# A nanobody against a Mesorhizobium lipocalin-like domain-containing protein

Target sequence: MPPGEDVPAKYVAFSGIWGGQLDGMYDGKLAVLTITRGGNVTATYAWGDVADNKPGVADGEGKIFGNTLKLRRLPNGADVSAVIQADGTLAVTYGLADRTYTGTFTKQ

Starting nanobody, numbered sequentially along the chain: EVKLVESGGGLVQPGGSLRLSCAASGFSIILLDLAWYRQTPGKQRDLVADISDSGRTNYGDSVKGRFTISRDNTKNTVYLQMNSLKPEDTAVYYCTANLPSKSSPFPQLSSWGQGTQVTVSS

Predicted complex (target, then binder):
């Protein structure tokens, strides 16, 4: 969904569907569905196996702080953030329990 | 938990048509690959059709040209239009949701549901 006209261009850069692999092996996908002028986001995140965690998908809410989108903690306990990169990719961090996984997601 | 509920099955004469629906609840399907499988008693589940998150479709040889899979992300639903039905199409039909993967088989995100019975009587 395209953001409204009053949404800053740097927030608009987050919109769309993104996919990649965390630590080069664990599939993840992020859909940024709506973005408000204040940087509030609705999203859906889908994860493959991560360690012993079963694959899943969850709708969520998030907020953009500067170049970083931070989602509210997902139902599986994960904390997901994404930094928009100059090349148009997202640097995604997925934190679950005491573990952190990172990857580059590309727009699909 | 990911929940998928199949509906639209029934009893139909050969040559008839049915439209199956699969409604997802508790999650959005926009990121997912979706598929229909069918199973007859005593046999494994067979892939009938699949549709990717981008809309690309694939069909089993026995149904190509007769069945059409489609998705409506705004209604959170996947459909199977079945035309020119034959007795060998008699089965329980199940839908699934999978995470698209570049490096491995697609992991199935949902448990198998109850399915929906399609019976084509000769």
């Amino acid at each position: 969904m395209p953001p409204g006209e009053d949404v800053p261009a740097k927030y608009v850069a987050f919109s769309g569907i993104w996919g990649g692999q965390l630590d080069g092996m664990y599939d993840g996908k992020l859909a940024v569905l709506t973005i408000t002028r204040g940087g509030n986001v609705t999203a859906t995140y889908a994860w493959g196996d991560v360690a012993d965690n079963k694959p899943g998908v969850a709708d969520g809410e998030g907020k953009i702080f500067g170049n970083t989108l931070k989602l509210r903690r997902l139902p599986n306990g994960a904390d997901v953030s994404a930094v928009i990169q100059a090349d148009g990719t997202l640097a995604v961090t997925y934190g679950l329990a005491d573990r952190t996984y990172t990857g580059t997601f590309t727009k699909q | 938990e990911v929940k998928l509920v199949e509906s639209g099955g029934g009893l139909v004469q050969p040559g008839g048509s049915l439209r199956l629906s699969c409604a997802a609840s508790g999650f959005s399907i926009i990121l997912l690959d979706l598929a229909w499988y069918r199973q007859t008693p005593g046999k494994q589940r067979d892939l009938v059709a699949d549709i990717s998150d981008s809309g690309r479709t694939n069909y089993g040889d026995s149904v190509k040209g007769r069945f059409t899979i489609s998705r409506d992300n705004t209604k959170n639903t996947v459909y199977l239009q079945m035309n020119s039905l034959k007795p060998e199409d008699t089965a329980v039909y199940y839908c699934t949701a999978n995470l698209p993967s570049k490096s491995s088989p697609f992991p199935q995100l949902s448990s198998w549901g109850q399915g929906t019975q399609v019976t084509v009587s000769s």

No binding experiment lies behind what follows: every structure and outcome is a computed prediction.

## Beside target T44 and D27

Q: Binder S28, in CDR1, rests on target T44 and makes a backbone hydrogen bond to target D59. What does S28Y do to target engagement?

A: Predicted engagement is weaker. The variant has no reliable bound arrangement, perhaps because a tyrosine ring needs more room than this site offers. The starting design remains the incumbent, the best so far.

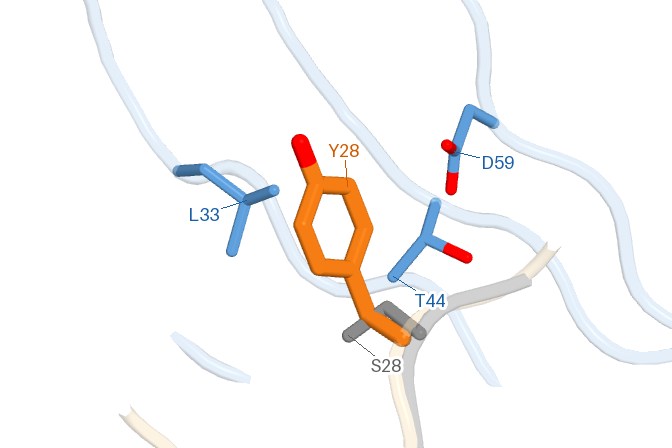
S28Y near target L33, T44 and D59, with the old side chain gray, the new one orange and target residues blue. Dashes in these pictures mark polar contacts in a single prediction; the discussion ignores those that don't recur across predictions.

Q: Binder F106, in CDR3, makes no lasting contact with the target. How does F106Y affect the bound state?

A: The modelled bound state is stabilised, and F106Y is carried forward. Y106 hydrogen-bonds to target D27 and lies against target D27, G48 and P55, while binder I30 reaches target L33. A hydroxyl probably suits this acidic neighbourhood better than a bare ring.

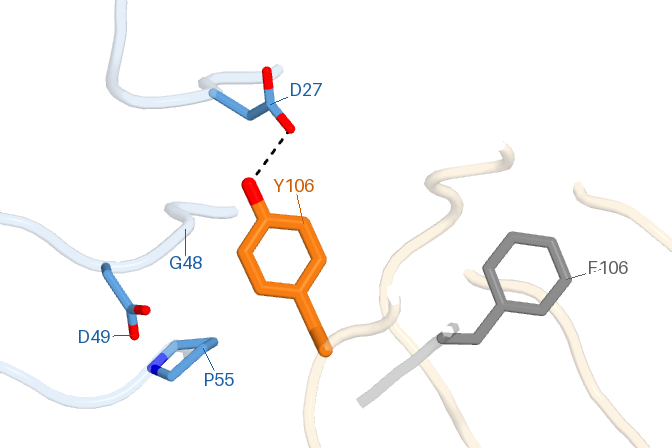
F106Y near target D27, G48, D49 and P55, with the old binder laid onto the new pose.

## CDR1 across the target's strands

Q: Binder L31 nestles among target I17, K29, L30, A31, T44, Y45 and A46. Is it true that L31E leaves binding unaffected?

A: No, predicted binding drops sharply, and no dependable pose emerges. The likely cost is burying a charge in a largely nonpolar patch, even with target K29 nearby.

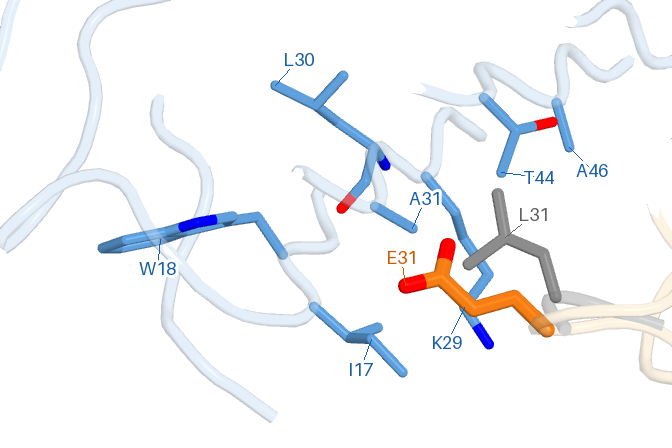
L31E laid onto the earlier pose, near target I17, K29, A31 and A46.

Q: Binder F27 leans on target V57. How does F27D change engagement?

A: It weakens computed engagement. The aspartate touches target V57 and A58 and hydrogen-bonds to the backbone of target D59, but sits near that residue's negative charge. Binder S28 also loses a hydrogen bond to target D59. Repulsion plausibly outweighs the new contacts.

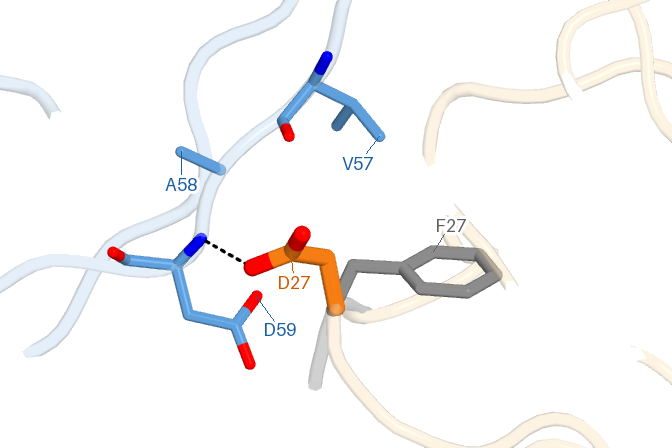
F27D beside target V57, A58 and D59.

Q: Binder I30 touches target I17 and L33. Could I30Y cost the binder some grip?

A: Yes, the predicted grip loosens greatly. The variant cannot be placed with confidence; a long, rigid ring may fit poorly against these aliphatic side chains.

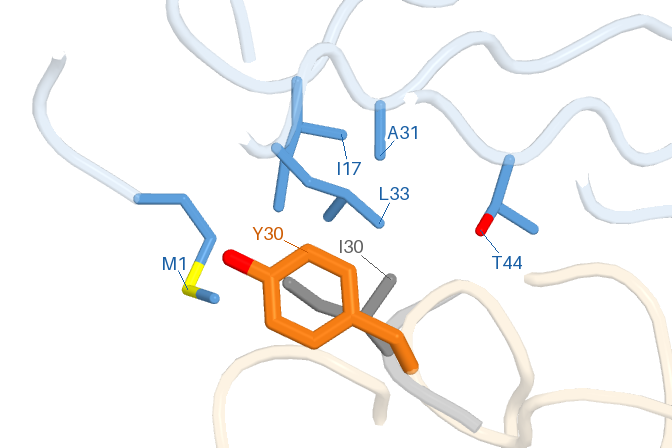
I30Y with target I17, A31, L33 and T44.

Q: In the incumbent, which now carries Y106, S28 touches target T44 and hydrogen-bonds to target D59 through both backbone and side chain. Does S28Y at least match this design?

A: No, it is predicted to fall far short, again without a trustworthy pose. Crowding remains the likely explanation, and serine's short reach to target D59 would be hard for tyrosine to reproduce.

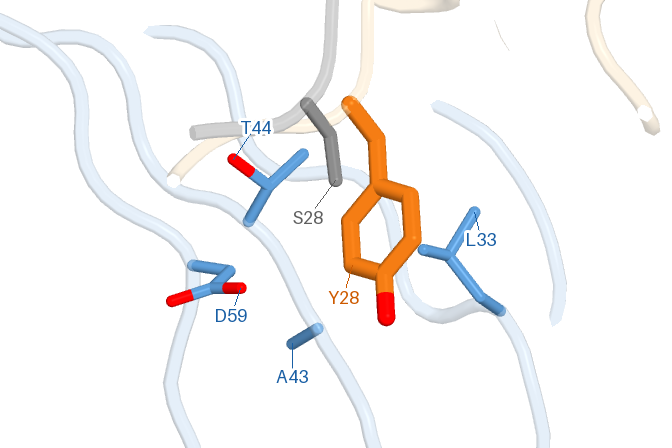
S28Y beside target L33, A43, T44 and D59.

Q: Binder L31 fills the patch spanning target I17, K29 to A31 and T44 to A46. What consequence does L31W have for engagement?

A: Much weaker engagement is expected, and the bound arrangement is uncertain. Tryptophan is hydrophobic but probably too bulky for the space leucine occupies.

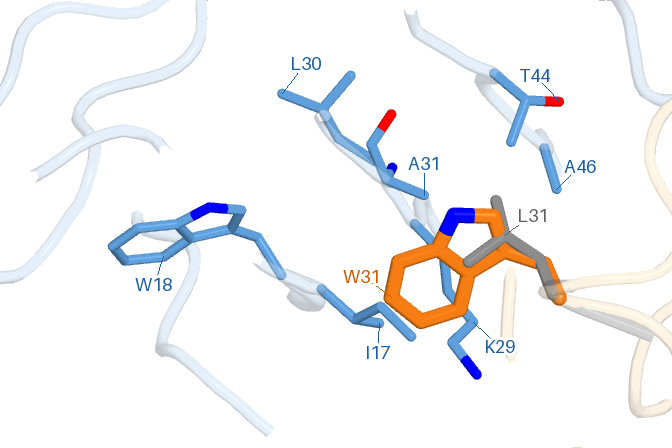
L31W laid onto the earlier pose, near target I17, K29, A31 and T44.

Q: The ring of binder F27 lies on target V57. How would you characterise the impact of F27L on the bound state?

A: Its computed stability is about the same, and the incumbent stays. Leucine touches target V57 and A58. Binder I30 gains target A31, and binder L99 gains target G56 and V57. Against this, binder S28 loses a hydrogen bond to target D59, and binder L31 and L109 leave target L30 and P55, respectively. A nonpolar side chain seems sufficient here, aromatic or not.

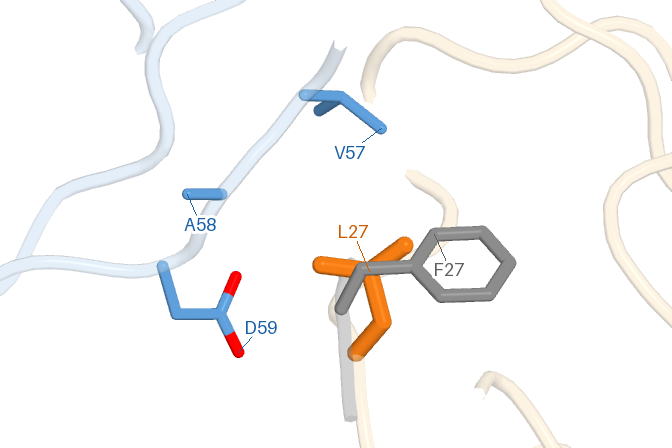
F27L next to target V57, A58 and D59.

## Around target P55 and D59

Q: Binder L99, in CDR3, only grazes target A46, W47, G48 and P55. Does L99G leave binding unaffected?

A: Yes, predicted binding is essentially unaffected, and L99 is retained. Glycine makes no persistent contact, while binder P100 settles against target A46 and W47. Leucine apparently contributes little that its neighbour cannot cover.

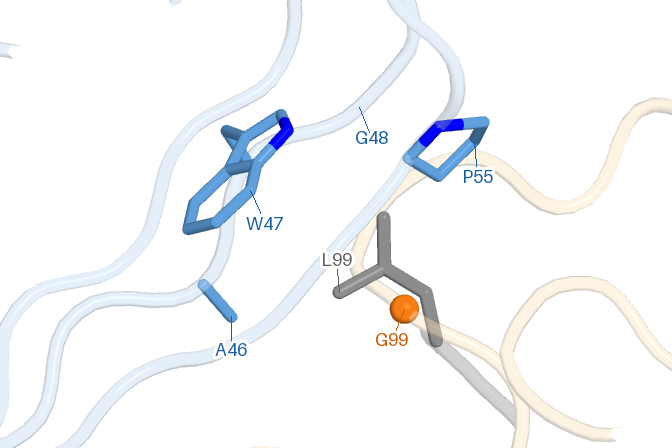
L99G with target A46, W47, G48 and P55.

Q: Binder Y106 hydrogen-bonds to target D27 and also touches target G48 and P55. How does Y106S alter engagement?

A: It leaves modelled engagement about unchanged, and the incumbent keeps Y106. Serine has no steady hold on the target, though binder L109 gains target V57. That may compensate, or tyrosine's contacts may matter less than they appear to.

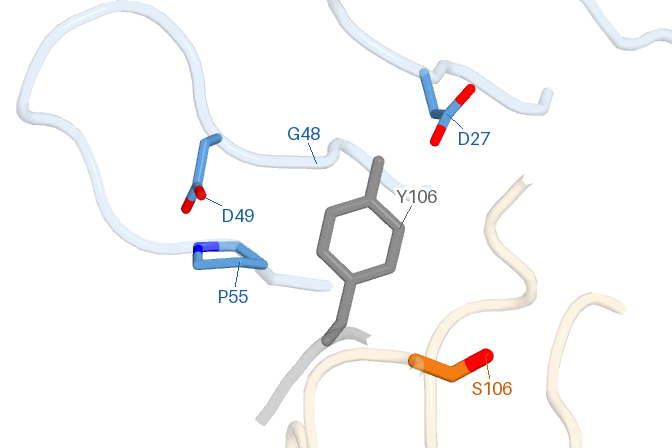
Y106S near target D27, G48, D49 and P55.

Q: Binder S28 sits on target T44 and hydrogen-bonds to target D59. Could S28T cost some grip?

A: No, the predicted grip tightens, and S28T joins F106Y in the incumbent. Threonine keeps the same contacts, so these alone do not explain the gain. Its extra methyl may fill space or steady the loop while preserving the hydroxyl.

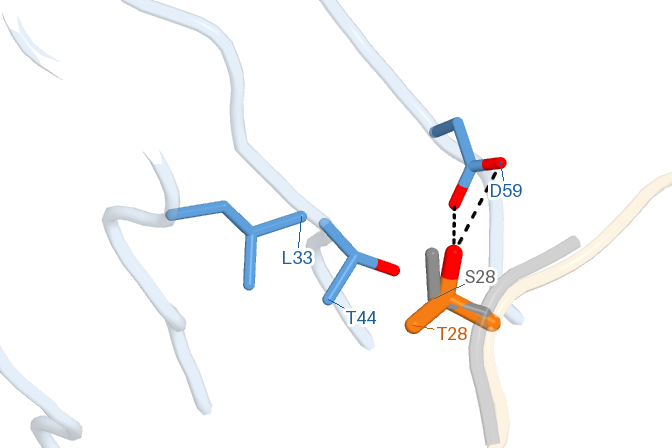
S28T beside target L33, T44 and D59.

Q: Binder L109, in CDR3, rests against target P55. Is the L109S variant at least as good as the incumbent?

A: No, it falls short in the prediction. Serine makes no lasting contact. Binder L99 shifts from target A46 to P55 and G56, and binder Y106 gains target V57 but loses its hydrogen bond to target D27. Binder T28 loses its backbone bond to target D59. Leucine's nonpolar contact may help seat both loops.

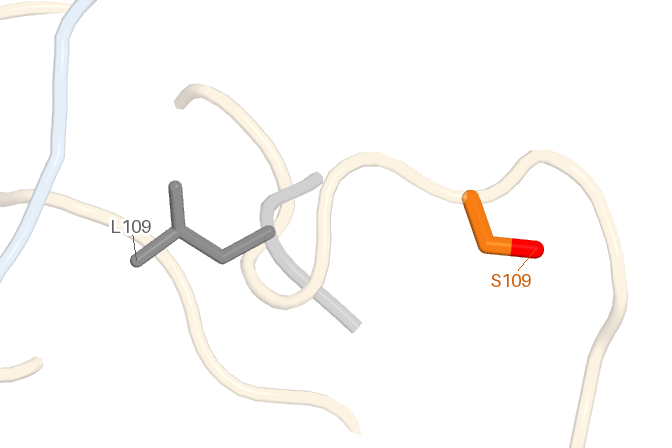
L109S, with the old binder laid onto the new pose.

Q: Binder Y106 now lies along target D27, G48, D49 and P55, hydrogen-bonded to the first. What does Y106W mean for engagement?

A: Far weaker engagement is predicted. Tryptophan keeps the hydrogen bond and touches target D27 and G48, but leaves target D49 and P55; binder P107 takes up the latter. The larger ring may sit awkwardly, though the contacts hardly explain so large a drop.

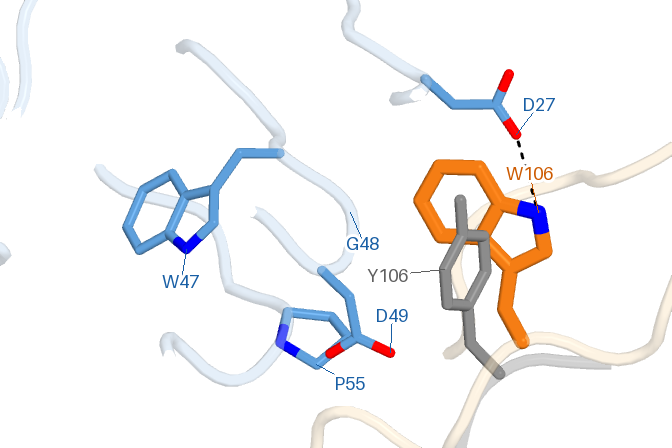
Y106W with target D27, W47, G48, D49 and P55.

## The strands around target A46 and their flanks

Q: Binder L31 contacts target K29 to A31 and T44 to A46. What impact does L31I have on the bound state?

A: The computed bound state is strongly destabilised. Isoleucine keeps target K29 and T44 to A46 but misses target L30 and A31, and binder L109 leaves target P55. Since the two side chains are isomers, shape is the likely cause: isoleucine branches closer to the backbone.

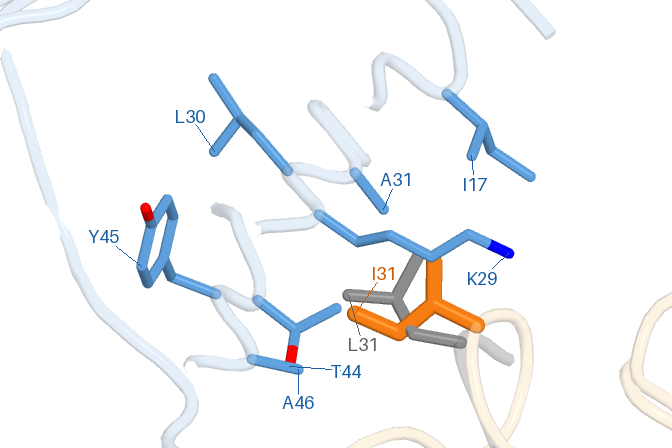
L31I among target K29, L30, A31, T44, Y45 and A46.

Q: Binder L109 touches target P55. Is it true that L109H makes no difference to binding?

A: No, predicted binding falls steeply. Histidine finds no stable partner, binder F27 loses target V57, binder L31 loses target L30, and binder L99 trades target A46 for P55. A polar ring seems a poor substitute for leucine, with effects reaching CDR1.

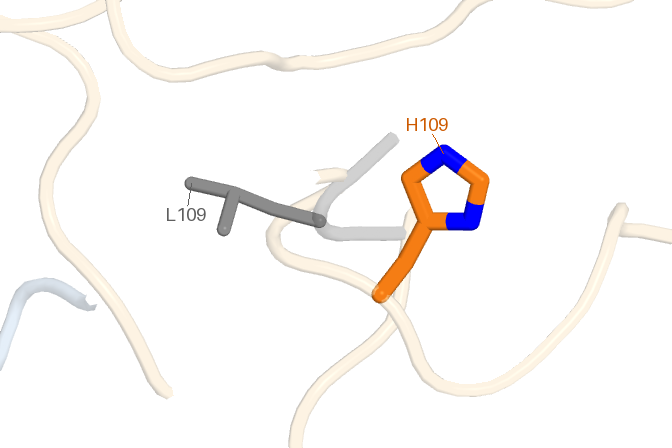
L109H, with the old binder superimposed on the new pose.

Q: Binder Y106 spans target D27, G48, D49 and P55. How does Y106G change engagement?

A: It weakens predicted engagement. Glycine holds no steady contact, although binder P107 meets target P55. Serine gives up tyrosine's contacts without penalty in an earlier round, so glycine's flexibility may be responsible, though that comparison precedes S28T.

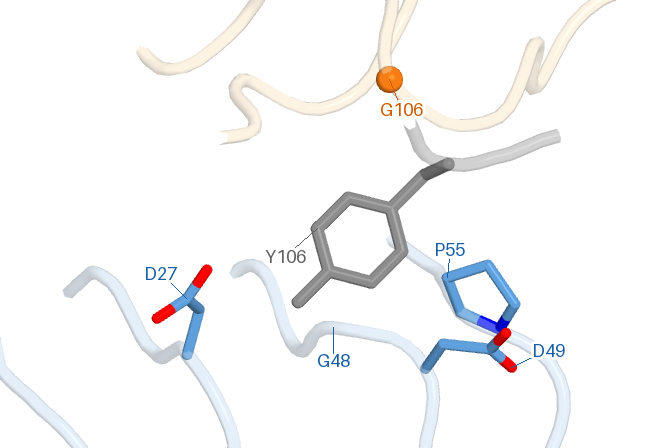
Y106G beside target D27, G48, D49 and P55.

Q: Binder F27 presses on target V57. Could F27Y cost the binder any grip?

A: Yes, the modelled grip loosens greatly. Tyrosine still touches target V57, while binder Y106 loses target P55. The added hydroxyl may be poorly accommodated, but these modest changes leave the size of the loss unexplained.

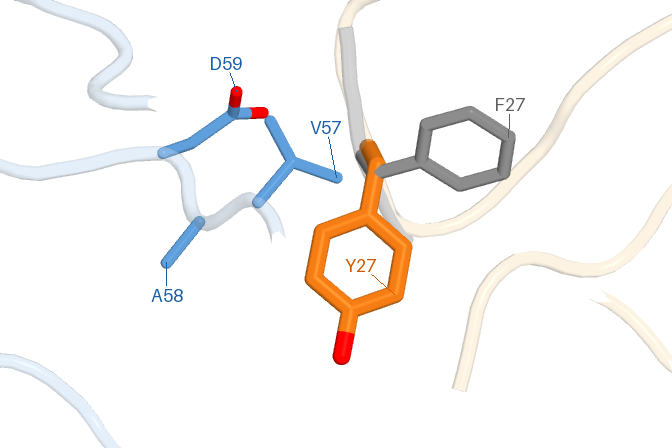
F27Y near target V57, A58 and D59.

Q: Binder L99 contacts target A46. With the incumbent as the bar, does L99M clear it?

A: Yes, it is predicted to surpass the incumbent, and the replacement is kept. Methionine touches target D27, G28, K29, A46 and W47. Binder L31 also gains target I17, and binder L109 gains target V57. The flexible, unbranched chain probably reaches across the strands more easily than leucine.

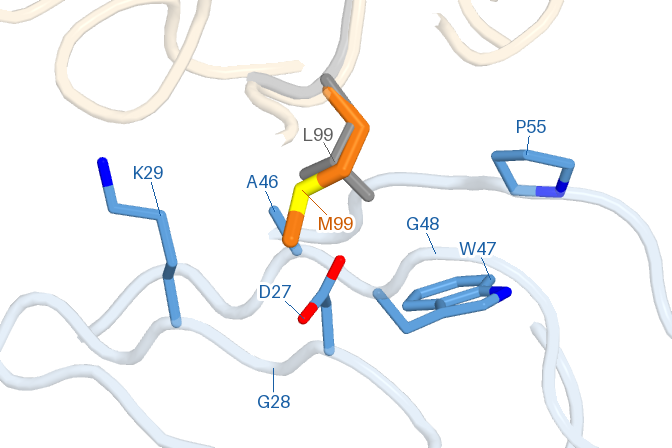
L99M among target D27, G28, K29, A46 and W47.

## The whole interface

The best design overall carries S28T/L99M/F106Y and is predicted to bind far better than the start, with a well-defined modelled interface.

Final sequence: EVKLVESGGGLVQPGGSLRLSCAASGFTIILLDLAWYRQTPGKQRDLVADISDSGRTNYGDSVKGRFTISRDNTKNTVYLQMNSLKPEDTAVYYCTANMPSKSSPYPQLSSWGQGTQVTVSS

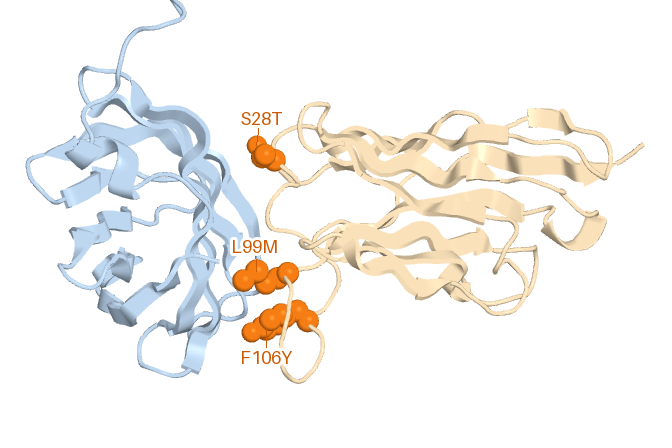
The final complex, with the target pale blue, the binder pale orange and side chains that differ from the start as orange spheres.

In the binder's CDR1, the predictions favor a close fit to the target's strands. Position 31 needs leucine among the residues tried, 30 prefers isoleucine to tyrosine, and 27 accepts nonpolar phenylalanine or leucine against target V57. Position 28 suits a small hydroxyl-bearing residue beside target D59, preferably threonine.

In CDR3, they favor methionine at 99 to span the strands and leucine at 109 against target P55. Tyrosine suits 106, although serine does about as well where tested. Binder D53 forms a salt bridge with target K29, and binder P100 lies against the same lysine, but no round tests either.

The predictions argue against bulky rings at binder positions 28, 30 and 31, glutamate or isoleucine at 31, aspartate or tyrosine at 27, tryptophan or glycine at 106, and polar replacements at 109.